The target was uncharacterized protein ORF117 from Acidianus two-tailed virus.

Target sequence: MGVWSVVLYLLNTLIVPFRDERAKFEIERVSAEEAKKIIQMHNSQFVSAIGHSASANALSLLLGVAVPVNRTEVFFNVGDEAIAMALKKRLAEGQVLRTVQELEAVGFDLYYIKRVQ

Starting antibody Fv: VH: QVQLVQSGAEVKKPGASVKVSCKGSGYTSDDYLIHWVRQAPGQRLEWIGEILVVIELPKYNQKFKGRVTLTVDISASTAYMELSSLRSEDTAVYYCARSDQSNQVRIFDIWGQGTLVTVSS VL: DVVMTQSPLSLPVTPGEPASISCRSSQSLPPYYGKSPLNWYLQKPGQSPQLLIYGASKRASGVPDRFSGSGSGTDFTLKISRVEAEDVGVYYCMQTFVGPYTFGQGTKVEIK

Folding the sequences together gives this model.
Amino acid sequence: MGVWSVVLYLLNTLIVPFRDERAKFEIERVSAEEAKKIIQMHNSQFVSAIGHSASANALSLLLGVAVPVNRTEVFFNVGDEAIAMALKKRLAEGQVLRTVQELEAVGFDLYYIKRVQ
Amino acid sequence: QVQLVQSGAEVKKPGASVKVSCKGSGYTSDDYLIHWVRQAPGQRLEWIGEILVVIELPKYNQKFKGRVTLTVDISASTAYMELSSLRSEDTAVYYCARSDQSNQVRIFDIWGQGTLVTVSS
Amino acid sequence: DVVMTQSPLSLPVTPGEPASISCRSSQSLPPYYGKSPLNWYLQKPGQSPQLLIYGASKRASGVPDRFSGSGSGTDFTLKISRVEAEDVGVYYCMQTFVGPYTFGQGTKVEIK
């Protein structure tokens, strides 16, 4: 079983649901360039769990790929990975950030998350 | 109801450029991509690239090596494909098609009528 | 690039008979949430392509139930249970697993 035993999620939150009684995650802050490399390694296997279009579009701008708007629940299995974007300010309803400069003015952090247990 | 109407046929010489338009009705700023696909006579369909309309984010088939530029004029509800340094092999019908930004599967659910581009000396 | 290979390339059929079209990919097309990144289009004579099947097995809106899709991994099949005259045209499979997205060669279905 190749690449399909591990899922790369795209998230707009650091909430990482799981079904087991206990889990361990490694979380590290990453740059946009590091996140792009992770995406490239998983290109066609990422699953968006971003239900808010403004967030999906902001992450699309950062990563250079069209991030789907996908309202779904995710539950992390061991080995699953994620890239999570946390915006420092709320976006107004219907707000569209069109440049990286606009997104930098809002402020954001990117995280790489891996469930290790 | 989304409908895509493309600009008319073009005849070009090798080395020239062509810009094909794709005007939509019912576009929303948040939720779709416009794809460009071509079909040379007797050949299979070939994906050229896509653009996420709301942020004008393009992605290209590397086969075109910087000869293609995708843009959008949101106020005119129109997407554009410009192909430069034309060759006789670029003679084809060029289609625009829409996909919904939701879901991972790129479903081309609405297609334009096609634009014939002929490249000849 | 993922190579998509269709067979047969030409498929003459008698009206009312079934038809089956194979599509194979050069690499596996694993599903996202149960939807394989494999779609089927029909291009009727003189027309633009139109969506028939998405996610390998899901019929698009308005597509008659005589059309069905199946398959996973590298092997996919489109079936028409009873071919009608309006079904003539060229059928294409397309993968959207990795860019560039690629189409099969097409299968021309025509009435004998």

All structures and effects on binding were computed, and none was tested by experiment.

## Trial 1: H:N103->G

H:N103->G removed a CDR-H3 side chain that had no stable target contact (H: and L: mark the heavy and light chains, target residues have no prefix, and each chain is numbered sequentially). The glycine form was predicted to grip the target more tightly and became the current lead.

H:G103 made a backbone-to-backbone hydrogen bond with V69, while H:Q104 left P68 to pack against V47 and bond to the S48 backbone. Glycine's flexibility probably let the loop fit the target's main chain more closely.

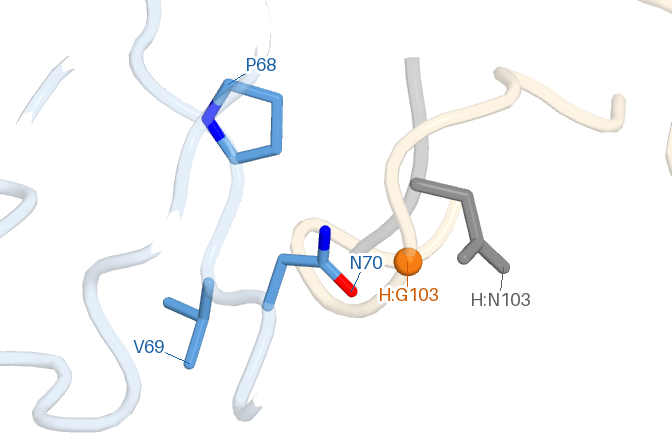
H:N103->G beside P68, V69 and N70, with the old residue gray, the new one orange and the target blue. Each close-up shows one of several predicted models, with close polar atoms joined by dashes; only those that persist from model to model count as bonds in the text.

## Trial 2: CDR-H2, H3 and L3

The edits were H:L52->Y, H:V54->E, H:S102->Y and L:F97->L. Beforehand, H:L52 lay against A66, H:V54 touched V96 and bonded through its backbone to R98, H:S102 grazed V69, and L:F97 met W4 and Q45. Predicted affinity fell sharply relative to the current lead, which was kept.

The complex could not be modeled reliably. Crowding by the tyrosines or a charge beside V96 may have contributed, but neither was isolated.

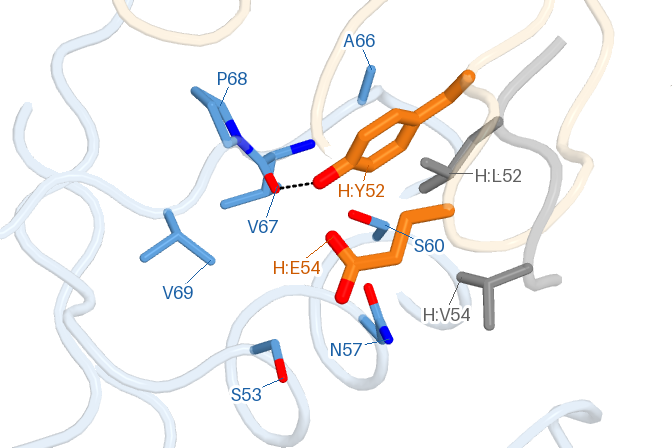
H:L52->Y and H:V54->E with S53, N57, S60 and A66 to V69.

## Trial 3: CDR-H3, L1 and L3

This trial combined H:Q101->R, H:Q104->I, L:Y33->D and L:F97->L. H:Q101 had hydrogen-bonded to N57, V67 and V69, H:Q104 to F46 and S48, and L:Y33 to E73, while L:F97 touched W4 and Q45. The set slightly hurt modeled binding and was dropped.

Arginine added bonds to A56 and S60, and leucine still reached Q45, but H:I104 and L:D33 made almost no contact. Losing the H:Q104 bonds may have outweighed any gain.

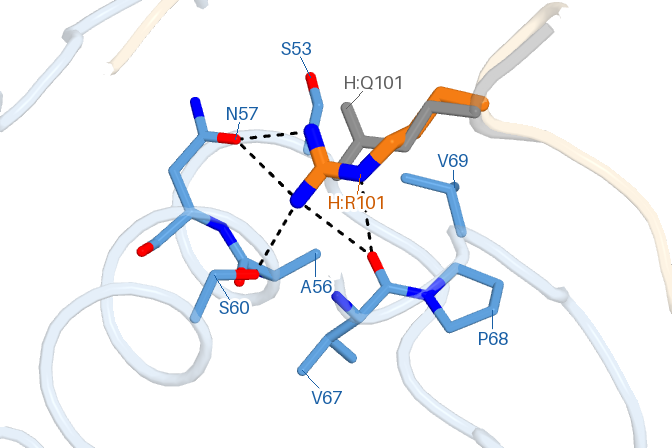
H:Q101->R with A56, N57, S60, V67 and V69.

## Trial 4: H:S102->Q

H:S102->Q lengthened a CDR-H3 residue that only brushed V69. Predicted binding moved upward, making this the current lead.

Glutamine packed against V69 with no other contact changing, so its longer reach probably covered more of that hydrophobic side chain.

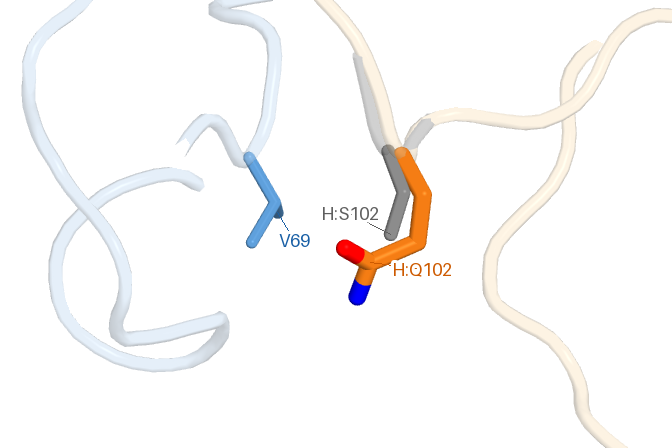
H:S102->Q beside V69.

## Trial 5: CDR-H2, L1 and L3

H:L52->M, H:L57->I, L:Y32->L and L:F97->Y came together. H:L52 had touched A66; H:L57 covered S60, G64 and V65; L:Y32 engaged V47, N70 and T72; and L:F97 met Q45. In the model these edits seemed to hurt badly, and the current lead stood.

The binder shifted position. Methionine also reached N57 and S60, but H:I57 missed V65, L:L32 had no lasting contact, and CDR-H3 lost interactions with V47, V67 and V69. Displacement of that loop was a plausible cause.

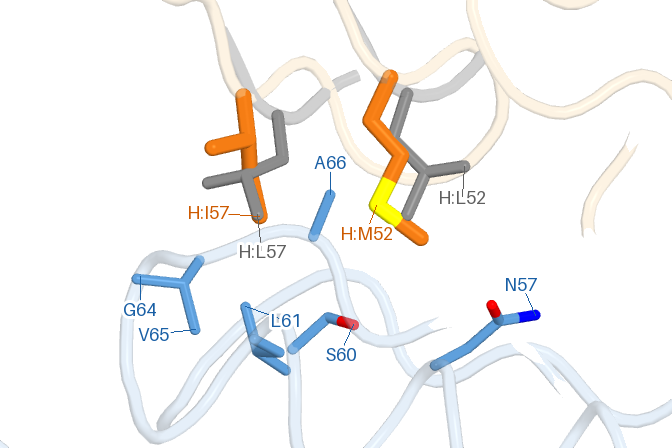
H:L57->I and H:L52->M with N57, S60, L61 and G64 to A66.

## Trial 6: CDR-H3, L1 and L3

The edits were H:Q101->N, L:P31->L, L:Y33->N and L:V98->Q. H:Q101 had bonded to N57, V67 and V69, and L:Y33 to T72 and E73. L:V98 rested on Q45, and L:P31 had no regular partner. This form was predicted to grip slightly more tightly and became the current lead.

The shorter H:N101 gave up N57, kept both bonds to the target backbone and packed against P68. The new light-chain residues made little or no contact. Elsewhere, R98 gained a salt bridge from H:D30 and packing from H:I55. A small resettling may explain the gain, though no single edit could be credited.

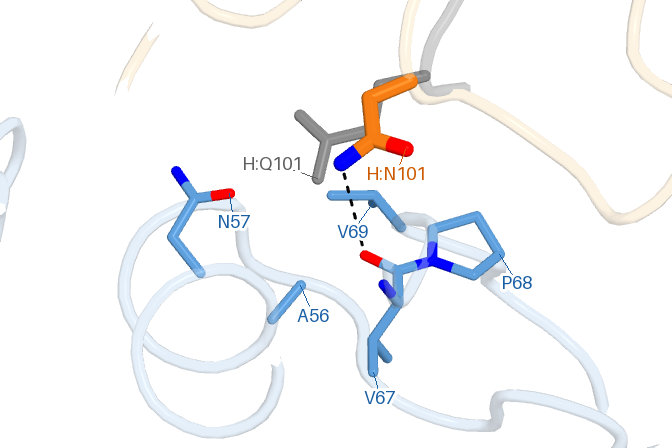
H:Q101->N with A56, N57 and V67 to V69.

## Trial 7: H:D31->L

H:D31->L replaced a CDR-H1 aspartate that skimmed S53, N57 and V69. Computed affinity dropped steeply against the current lead, and the edit was discarded.

No dependable binding arrangement emerged, and the aspartate's faint contacts did not explain so large a loss. It may have supported the loop's shape or kept the interface rim solvated.

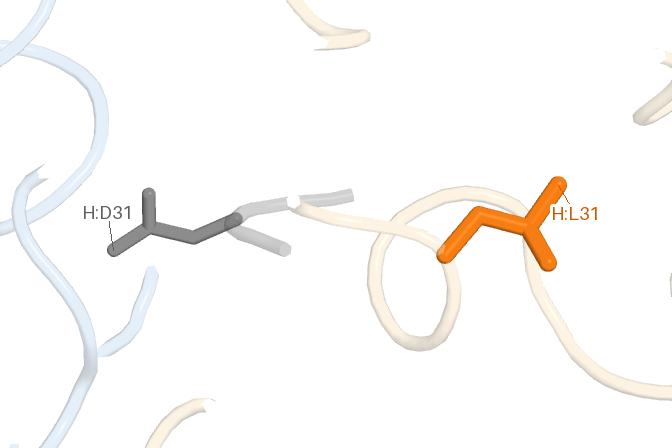
H:D31->L, with the old binder laid onto the new pose and no target residue near enough to draw.

## Trial 8: H:Q102->I

H:Q102->I put a branched hydrocarbon where glutamine packed against V69. It neither clearly helped nor hurt predicted binding, so glutamine stayed.

Isoleucine only grazed P68 and V69. The amide thus appeared dispensable, and bulk beyond serine may have mattered more than close packing.

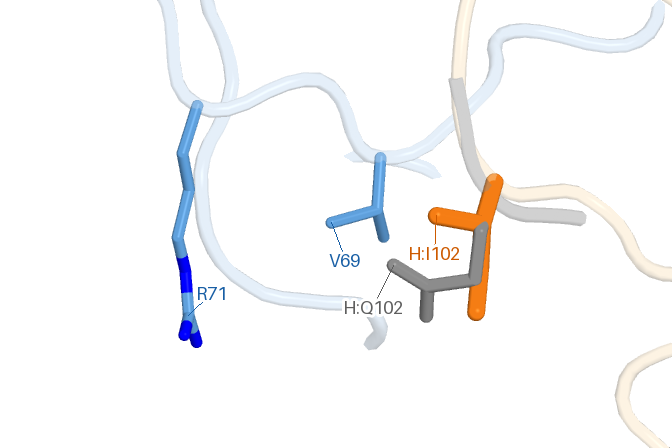
H:Q102->I with V69 and R71.

## Trial 9: H:Q104->T

H:Q104->T shortened the CDR-H3 residue that bonded to the F46 and S48 backbones and lay against V47. The predicted direction for binding was downward, and the current lead was retained.

Threonine lost both bonds and merely brushed V47 and N70, probably because it lacked glutamine's reach and its amide donor and acceptor. The R98 salt bridge and the packing of H:Q102 against V69 also disappeared.

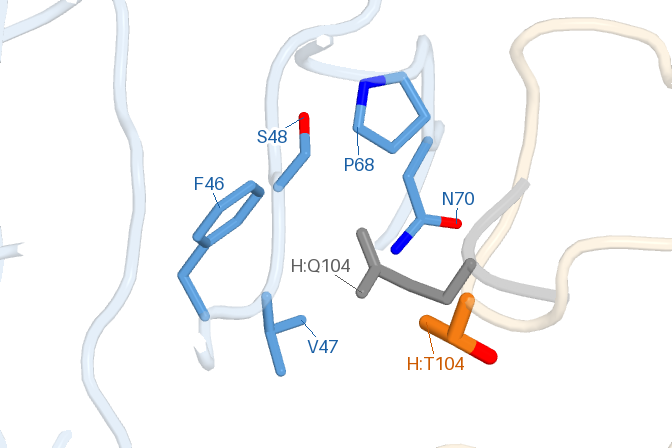
H:Q104->T with F46, V47, S48, P68 and N70.

## Trial 10: H:V54->L

H:V54->L enlarged a CDR-H2 residue whose backbone bonded to R98. The edit seemed to do little to modeled binding and was not carried forward.

Leucine kept that bond and added packing against N57 and V96. However, H:D30 and H:I55 lost R98, which may have canceled the benefit.

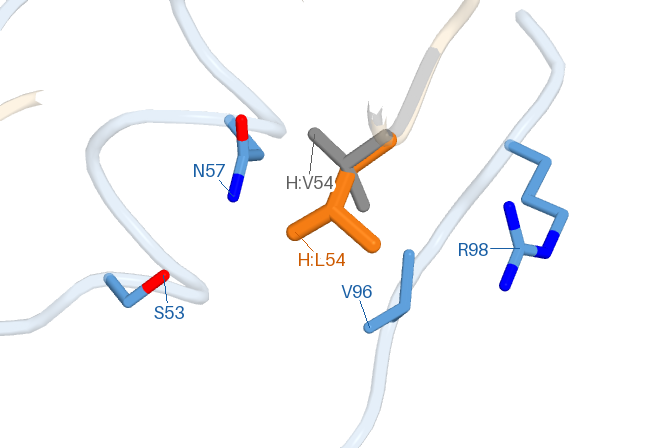
H:V54->L with S53, N57, V96 and R98.

## Trial 11: CDR-H3 and L3

This trial joined H:N101->R, H:Q102->R, H:Q104->I and L:F97->L. The old residues had engaged, respectively, V67 to V69, V69, F46 to S48, and Q45. This form was expected to grip less tightly than the current lead and was set aside.

H:R101 again reached A56, N57 and S60, H:R102 lay against V69, and L:L97 touched W4 and Q45. Isoleucine could not replace the H:Q104 hydrogen bonds, a likely contributor given trial 9.

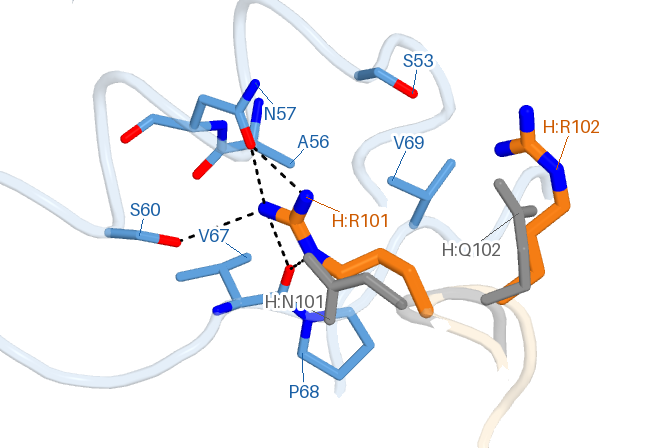
H:N101->R and H:Q102->R with A56, N57, S60 and V67 to V69.

## Trial 12: H:D30->E

H:D30->E extended the CDR-H1 acid paired with R98. Predicted affinity was roughly maintained, and the current lead kept aspartate.

Glutamate preserved the salt bridge, suggesting that the flexible arginine could accommodate either length.

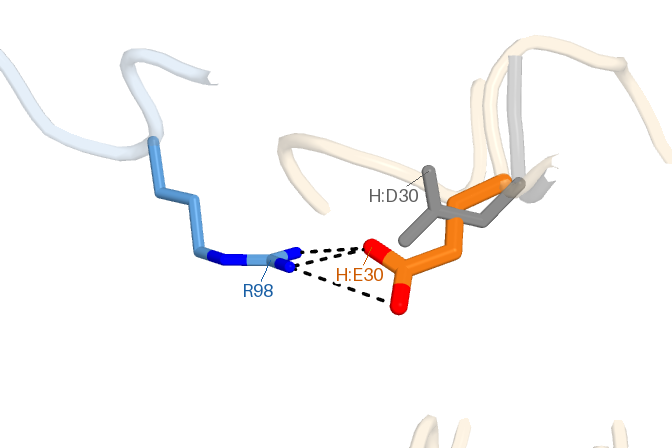
H:D30->E beside R98.

## Trial 13: CDR-H1, H3, L1 and L3

The edits were H:D31->N, H:Q104->V, L:Y32->D and L:F97->H. H:D31 had skimmed S53, N57 and V69, H:Q104 held F46 to S48, L:Y32 touched V47, and L:F97 met Q45. Together they greatly hurt computed binding and were not adopted.

H:N31 kept the faint contacts and L:H97 hydrogen-bonded to Q45, but H:V104 only grazed N70 and L:D32 had no stable partner. Releasing the stretch around V47 from both chains probably contributed.

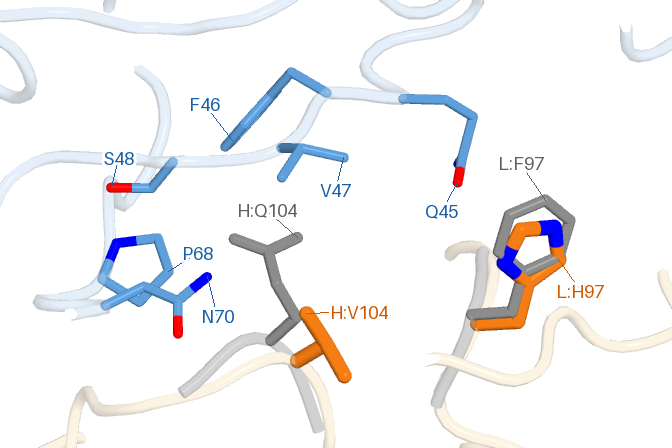
H:Q104->V and L:F97->H with Q45 to S48, P68 and N70.

## Trial 14: L:Q98->A

L:Q98->A trimmed a CDR-L3 side chain that scarcely reached Q45. Predicted binding moved in no clear direction, leaving the current lead unchanged.

Alanine touched Q45 just as lightly, so the glutamine had probably contributed little.

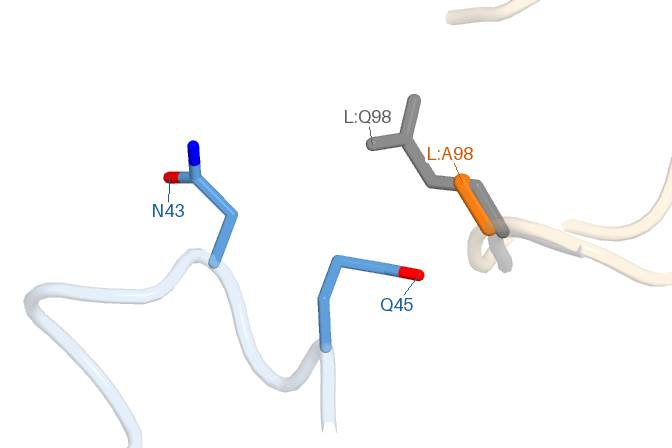
L:Q98->A with N43 and Q45.

## Trial 15: CDR-H2 and H3

This trial combined H:I55->L, H:L57->F, H:G103->M and H:Q104->Y. H:I55 had covered S60, L61 and R98, and H:L57 covered S60, G64 and V65. H:G103 bonded to V69, and H:Q104 held F46 to S48. The edits seemed to hurt predicted binding severely, and the current lead remained.

The model gave no trustworthy placement. Extra bulk may have disrupted the close fit of CDR-H3, but the CDR-H2 edits could also have been responsible.

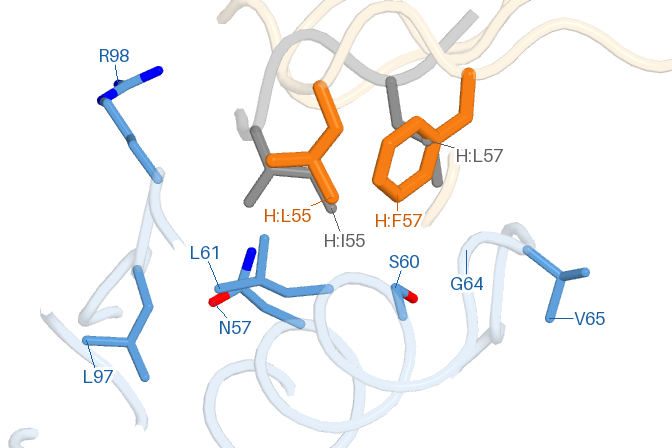
H:I55->L and H:L57->F with S60, L61, G64, V65 and R98.

## The final design and what the target favored

The best design came from trial 6 and was predicted to bind far better than the start. It carried H:Q101->N, H:S102->Q, H:N103->G, L:P31->L, L:Y33->N and L:V98->Q.

Final sequence: VH: QVQLVQSGAEVKKPGASVKVSCKGSGYTSDDYLIHWVRQAPGQRLEWIGEILVVIELPKYNQKFKGRVTLTVDISASTAYMELSSLRSEDTAVYYCARSDNQGQVRIFDIWGQGTLVTVSS VL: DVVMTQSPLSLPVTPGEPASISCRSSQSLPLYNGKSPLNWYLQKPGQSPQLLIYGASKRASGVPDRFSGSGSGTDFTLKISRVEAEDVGVYYCMQTFQGPYTFGQGTKVEIK

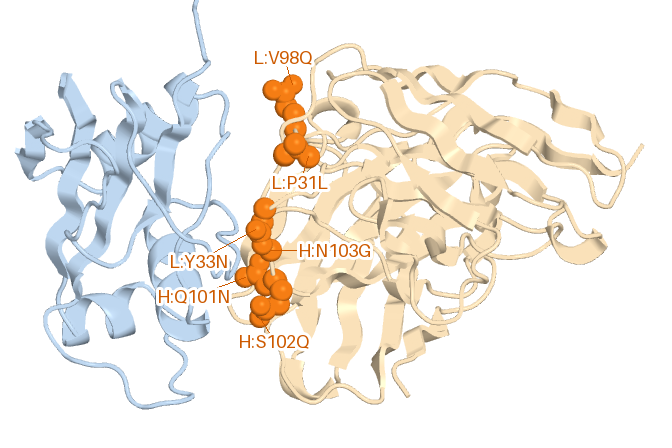
The final complex, with the target pale blue, the binder pale orange and side chains differing from the start as orange spheres.

The predictions favored a CDR-H3 that hydrogen-bonded to the backbone of two target loop segments, F46 to S48 and V67 to V69. That meant an amide at H:101, glutamine or isoleucine at H:102, glycine at H:103 and glutamine at H:104. Around this core, the best design kept aliphatic side chains at H:52, H:55 and H:57 against the region from S60 to A66, and aromatics at L:32 and L:97 against V47 and Q45, although these positions were only varied in groups. Either acid at H:30 paired with R98, while H:54 tolerated leucine and L:98 alanine.

The predictions disfavored leucine in place of H:D31 and every variant that replaced H:Q104. Additional contacts, such as those from arginine at H:101, did not make up the difference in designs that gave up that glutamine's backbone bonds.